# Antibody Fv design against an ArnR1-like winged helix-turn-helix protein

The target was a bacterial ArnR1-like winged helix-turn-helix domain-containing protein.

Target sequence: MPCISSDGSLSAAAKKVMAAMENPIALEAVSASSGLPLYQIRSSVRELVEAGLVAVLGDHYVITEEGRRKLAEQR

Starting Fv, numbered sequentially along each chain: VH: EVQLVESGGGLVQPGGSLRLSCAASGFTFSDYVMTWVRQAPGKGLEWVSYIFWEGGYTYYADSVKGRFTISRDNSKNTLYLQMNSLRAEDTAVYYCARERIDYPSFMIDVWGQGTLVTVSS VL: DIQMTQSPSSLSASVGDRVTITCQASQDISSKLNWYQQKPGKAPKLLIYDASTLHTGVPSRFSGSGSGTDFTFTISSLQPEDIATYYCQQSFVLPYTFGQGTKVEIK

This is the structural model for those sequences.
Amino acid sequence: MPCISSDGSLSAAAKKVMAAMENPIALEAVSASSGLPLYQIRSSVRELVEAGLVAVLGDHYVITEEGRRKLAEQR
Amino acid sequence: EVQLVESGGGLVQPGGSLRLSCAASGFTFSDYVMTWVRQAPGKGLEWVSYIFWEGGYTYYADSVKGRFTISRDNSKNTLYLQMNSLRAEDTAVYYCARERIDYPSFMIDVWGQGTLVTVSS
Amino acid sequence: DIQMTQSPSSLSASVGDRVTITCQASQDISSKLNWYQQKPGKAPKLLIYDASTLHTGVPSRFSGSGSGTDFTFTISSLQPEDIATYYCQQSFVLPYTFGQGTKVEIK
């Protein structure tokens, strides 16, 4: 299931993943806080990074400025 | 119109303490990651510390870890650096800086003018 | 920590010359490299981020390229106001690290 629809709306999974990334975080900790399985998080993060909503910092991930804006709009 | 203005620099003896402040204006302070970068006289730039939007995540260069504390007060649009157990090698101009997390990169897009800290007997 | 090595440490060139500065990372940093300009007595200023993207308001004579470990910064036609020290900086992993700087002067 895609994280981002053609109209720009975020899936429920994408919102959970992004909400867990207000600070730099490893994906295992995202799994713990979001309740989503790690394989789904890895897939979702790939899409979110490609879309510019999440950025990579070493082995950690954090929401971008655009990601924070989009999450707030679709809350 | 975006401005960062550092203050609190000065002369201090080794082992002493100093608190730097950085007043931010012209932008929504709580929306930005903030950082301190220093430059010893005649030397290059050295990243010091990093603090995320609500202060929940901080990170320090090894050279200052345990001695320096970064903090922010978003209600006052102010960034701080508490420097303890100062050493001669901490002598530098300290820059307050704003970081962007814009796709797909991190960059420091606004710098203050700097405040000089001199650690000397 | 990722070490950043700039070359040359300094250079002198004439107005109108093409200037090239290189920056090498001690490990793969993808495109996560920024370039800053620092004029004497002033704070640094962002010129280029993500290896090749010009920051808003930066003249088009400045450019950057590269990925992985080898990066290049170019001034296509050196101007008198470009006298400065230029720094590369990786933003791939904390702690961020800077190159040692390249001082650019006019002959």

Nothing was measured at the bench: all structures and effects on binding described here are computed predictions.

Candidate 1. The predicted annotation for light-chain S91D/Y96L was strongly affinity-reducing relative to the starting design. Both original CDR-L3 residues lay at the fringe of target L57, a hydrophobic strand residue. The mutant could not be placed on the target with confidence, so its contacts were unknown. A charge near that leucine or the loss of a ring supporting the loop could have been responsible, but the two mutations were not tested separately. The starting design remained the incumbent.

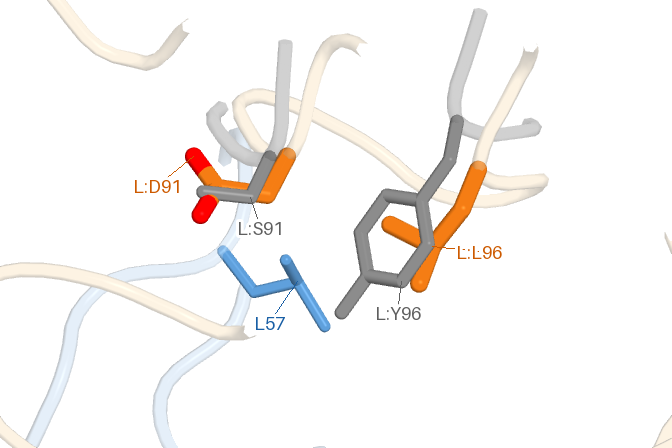
Light-chain S91D/Y96L near target L57, with old side chains in gray, new ones in orange and target residues in blue. Here and below, any dashes link polar atoms that lie close in one sampled model; the description keeps to bonds found in a majority of the models.

Candidate 2. Adding heavy-chain Y103G to the binder was predicted to make binding tighter. In CDR-H3, the tyrosine had rested against target E50, A51 and G52 and hydrogen-bonded to the E50 backbone. Glycine gave up those interactions and only grazed target G52, A55 and T64, while heavy-chain F106 gained a contact with target V56. Removing the bulky ring, or allowing more backbone freedom, may have let the loop settle better against the target strand. Y103G was carried forward in the new incumbent.

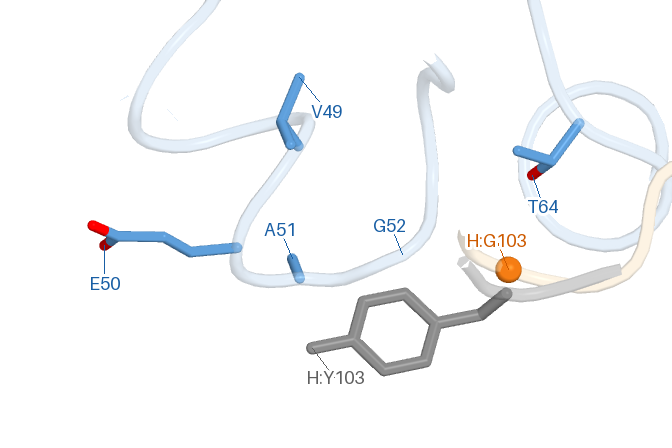
Heavy-chain Y103G beside target V49, E50, A51, G52 and T64.

Candidate 3. In the heavy-chain Y57F variant, the modelled interaction with the target was preserved at about the incumbent's level. This CDR-H2 residue lay against target loop residues N23 and P24 as either tyrosine or phenylalanine. Aromatic rings sit well against proline, and the hydroxyl appeared to add little. The incumbent kept Y57.

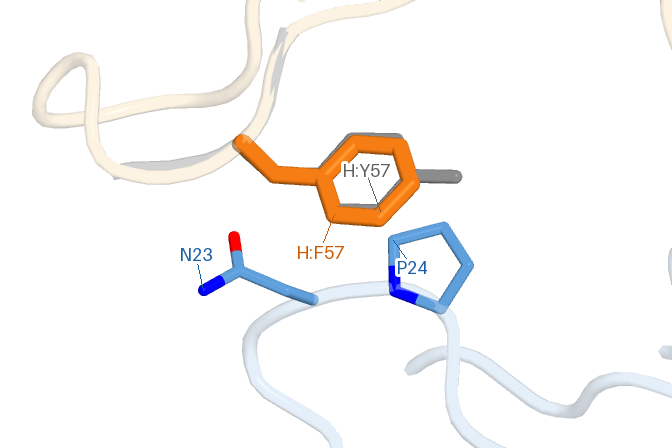
Heavy-chain Y57F beside target N23 and P24.

Candidate 4. Heavy-chain P104N was annotated as affinity-enhancing in the prediction. The CDR-H3 proline had made only a glancing contact with target A55. Asparagine reached target V49 and formed a hydrogen bond to the backbone of target V56, and light-chain K32 gained a hydrogen bond to the V56 backbone as well. Proline cannot donate a hydrogen bond, whereas a small amide is well suited to exposed backbone groups on a strand, which plausibly explained the gain. P104N joined Y103G in the incumbent.

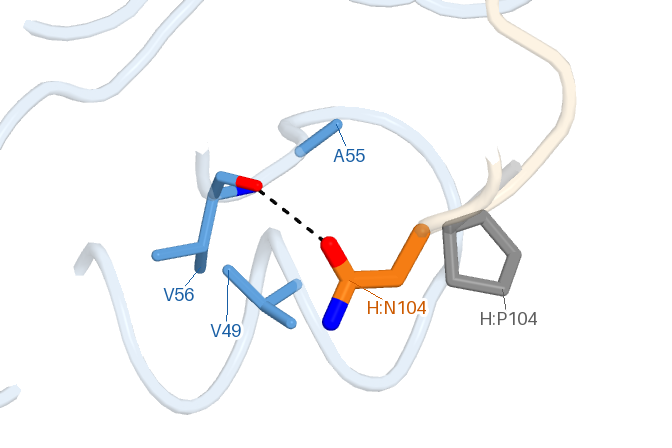
Heavy-chain P104N with target V49, A55 and V56.

Candidate 5. Adding heavy-chain S30G/I101Y was expected to make binding much weaker. S30, in CDR-H1, had been only marginally in contact with target R68. I101, in CDR-H3, was more deeply engaged: it sat against target T64, and its backbone made two hydrogen bonds with target E65, one of them backbone to backbone. The model found no reliable binding arrangement for the mutant. A tyrosine too large for this closely held position was a reasonable suspect, although a contribution from S30G could not be excluded. Neither mutation was kept.

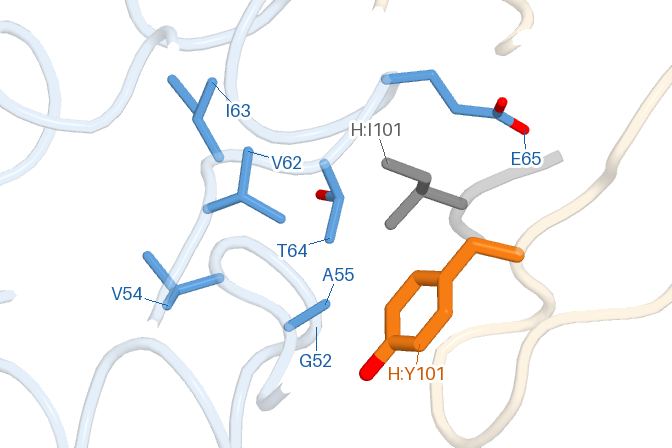
Heavy-chain I101Y among target A55, V62, I63, T64, E65 and nearby residues.

Candidate 6. In the heavy-chain I101V variant, the predicted interaction with the target was weakened. Valine retained the contact with target T64 and both hydrogen bonds to target E65, so the contacts did not account for the decline. Being one carbon shorter, it may have filled the space less completely. Together with candidate 5, this suggested a narrow size preference at the position, and the incumbent kept isoleucine.

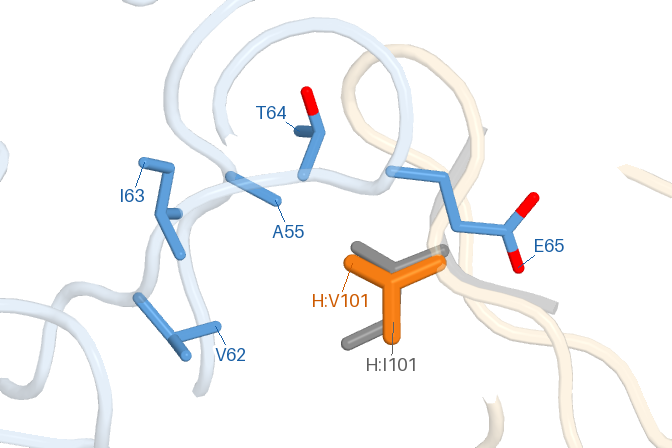
Heavy-chain I101V with target A55, V62, I63, T64 and E65.

Candidate 7. The computed annotation for heavy-chain W53Y/M107Y was affinity-enhancing. In the incumbent, the CDR-H2 tryptophan had spread across target E22, V62, I63 and R68, and the smaller tyrosine kept only the R68 contact. Position 107, in CDR-H3, had no persistent contact with the target as either methionine or tyrosine. Elsewhere, heavy-chain I101 came to rest on target V62, and light-chain Y96 on target L57. These additions suggested that the loops had seated differently on the hydrophobic strand residues, although this candidate alone could not show which mutation mattered. Both were carried forward in the new incumbent.

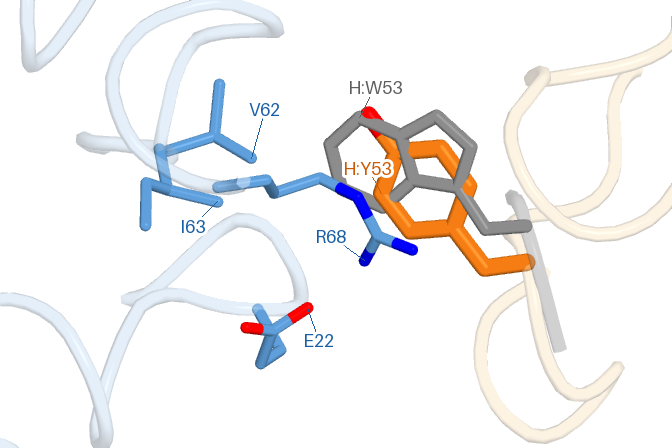
Heavy-chain W53Y with target E22, V62, I63 and R68.

Candidate 8. Adding light-chain F92L was predicted to make binding weaker. This CDR-L3 position met the target through a backbone-to-backbone hydrogen bond with G58, which survived the mutation. Heavy-chain N104 gained a contact with target A55, but light-chain K32 lost its hydrogen bond to the target V56 backbone. The cost may therefore have been indirect, with leucine disturbing the neighboring CDR-L1 lysine. The incumbent was unchanged.

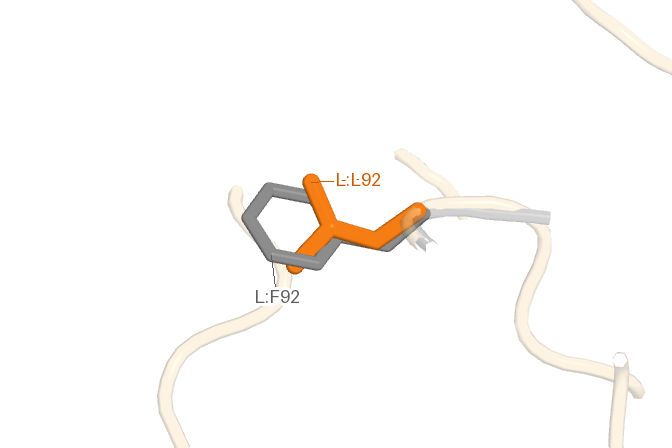
Light-chain F92L, with no target residue close enough to be drawn.

Candidate 9. In the light-chain F92N variant, predicted binding was essentially preserved. Asparagine also maintained the backbone hydrogen bond with target G58. Light-chain Y96 lost its contact with target L57, but this time the bond from light-chain K32 to target V56 stayed. Position 92 thus did not seem to need an aromatic or even a hydrophobic side chain, and the difference from leucine may have lain in how each affected its neighbors. With no clear gain, the incumbent kept F92.

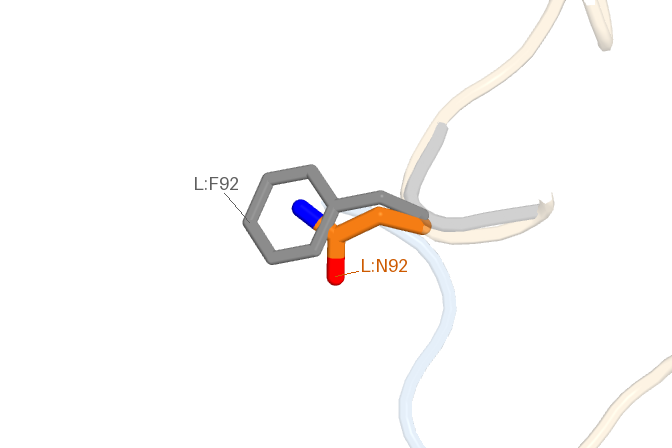
Light-chain F92N, with no target residue near enough to appear.

Candidate 10. Heavy-chain Y53W, which restored the original tryptophan, was predicted to be affinity-neutral. Both rings lay against target R68, as aromatic side chains often do with arginine. Tryptophan added a hydrogen bond to the target E22 backbone, and heavy-chain E54 formed a salt bridge with R68, while heavy-chain I101 lost its contact with target V62. Because M107Y was still present, this result pointed to M107Y as the likelier source of the gain in candidate 7, perhaps through support of the CDR-H3 conformation. The incumbent retained Y53.

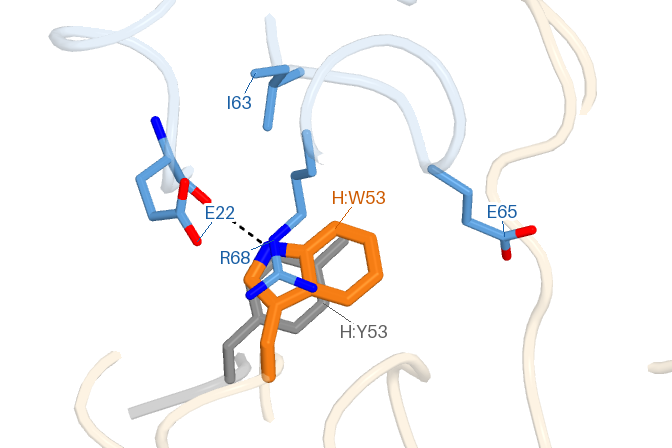
Heavy-chain Y53W with target E22, I63, E65 and R68.

Candidate 11. Adding light-chain V93I was expected to make binding no different. Valine and isoleucine each rested on target G58 from CDR-L3. The extra carbon found no new partner, consistent with a shallow contact against a loop residue that has no side chain. V93 stayed in the incumbent.

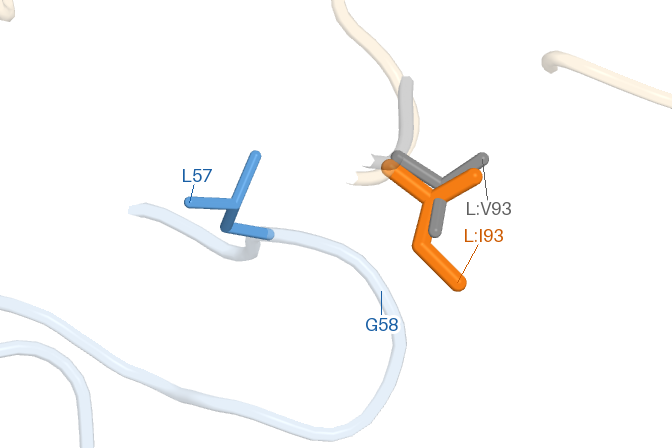
Light-chain V93I beside target L57 and G58.

Candidate 12. In the heavy-chain F52Y variant, the computed interaction with the target was about as strong as before. The CDR-H2 ring covered target N23, P24 and V62 in both versions. The added hydroxyl was accommodated but made no new hydrogen bond to the target, which probably explained the lack of change. The mutation was not adopted.

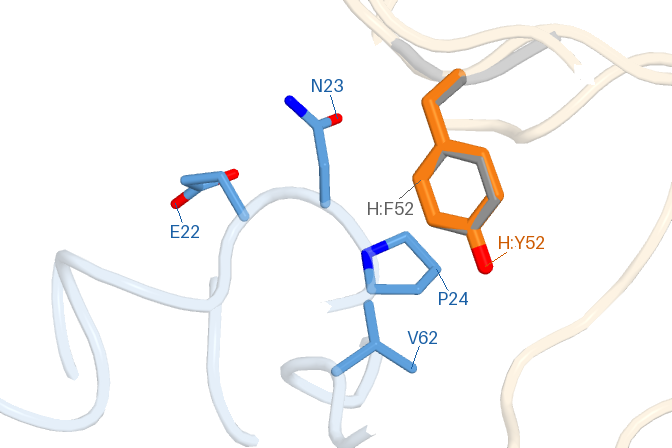
Heavy-chain F52Y with target E22, N23, P24 and V62.

Candidate 13. The modelled annotation for heavy-chain F52I was affinity-neutral. Isoleucine kept the contact with target P24 but no longer reached N23 or V62. Three other heavy-chain residues gained interactions: the S30 backbone hydrogen-bonded to target R68, Y32 lay against target E65, and Y53 hydrogen-bonded to the target I63 backbone. These may have offset the smaller contact area, so a ring did not appear essential here. The incumbent kept F52.

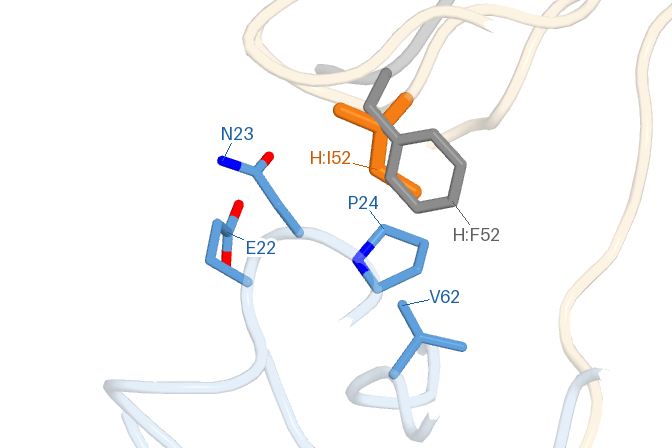
Heavy-chain F52I with target E22, N23, P24 and V62.

Candidate 14. Adding light-chain K32N/S91I was predicted to make binding far weaker. K32 had hydrogen-bonded to the target V56 backbone, and S91 had just brushed target L57. Neither replacement maintained contact with the target. Heavy-chain F106 also lost its hold on target L57, and light-chain V93 on target G58, indicating a wider loosening along this stretch. Asparagine may have been too short to replace lysine, or isoleucine may have crowded the loops, and the pair did not distinguish these possibilities. Both mutations were discarded.

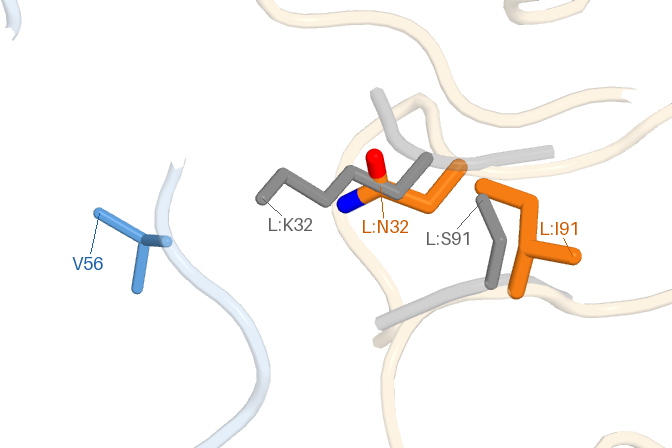
Light-chain K32N/S91I near target V56.

Candidate 15. In the heavy-chain R100Q variant, the predicted interaction with the target was greatly weakened. The CDR-H3 arginine had lain along target helix residue E65 and formed a salt bridge with it, whereas the shorter, neutral glutamine scarcely reached it. Heavy-chain Y32 gained a contact with E65, but heavy-chain I101 lost one of its hydrogen bonds to that residue, and light-chain Y96 lost its contact with target L57. The charge pair probably both attracted the target and helped position the adjacent loop backbone. The incumbent kept R100.

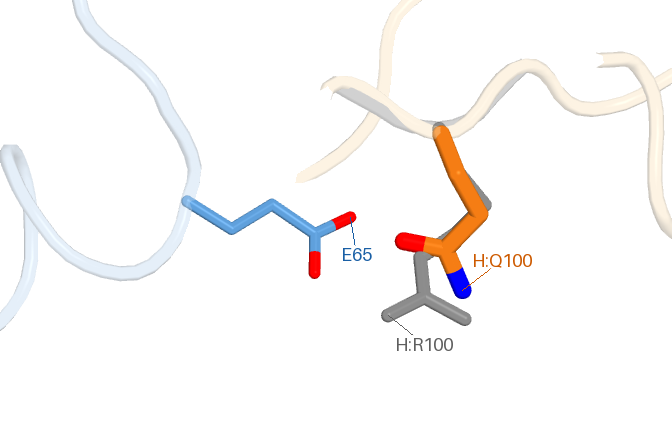
Heavy-chain R100Q beside target E65.

The best design overall was candidate 7, which carried heavy-chain W53Y/Y103G/P104N/M107Y and an unchanged light chain. Its predicted binding was far better than that of the starting design, and its interface was modelled with confidence.

Final sequence: VH: EVQLVESGGGLVQPGGSLRLSCAASGFTFSDYVMTWVRQAPGKGLEWVSYIFYEGGYTYYADSVKGRFTISRDNSKNTLYLQMNSLRAEDTAVYYCARERIDGNSFYIDVWGQGTLVTVSS VL: DIQMTQSPSSLSASVGDRVTITCQASQDISSKLNWYQQKPGKAPKLLIYDASTLHTGVPSRFSGSGSGTDFTFTISSLQPEDIATYYCQQSFVLPYTFGQGTKVEIK

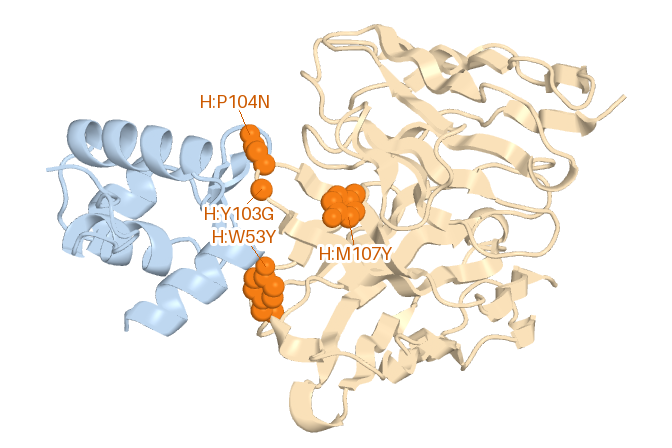
The final complex, with the target in pale blue, the binder in pale orange and side chains that differ from the start as orange spheres.

Taken together, the predictions favored a binder anchored at target E65 by the long, positive side chain of heavy-chain R100 and by the backbone of heavy-chain I101, whose side chain fitted against target V62 and T64. They favored hydrogen-bond donors for the target V56 backbone, supplied by heavy-chain N104 and light-chain K32, along with glycine over tyrosine at heavy-chain 103. Tyrosine at heavy-chain 107 seemed to help indirectly. Hydrophobic side chains covered the target strands, with heavy-chain F106 on A55, V56, L57 and V62, and light-chain L94 and Y96 on L57. Heavy-chain D31 paired with target R68, and the backbone of light-chain 92 with target G58, though D31, F106 and L94 were never varied.

The predictions were more permissive elsewhere, accepting F, Y or I at heavy-chain 52, Y or W at heavy-chain 53, Y or F at heavy-chain 57, F or N at light-chain 92, and V or I at light-chain 93. They disfavored neutralizing heavy-chain R100 with glutamine, shortening heavy-chain I101, and placing leucine at light-chain 92. Heavy-chain S30G/I101Y and light-chain S91D/Y96L and K32N/S91I were strongly disfavored as pairs, which made light-chain S91 a position to treat cautiously even though its own role was never isolated.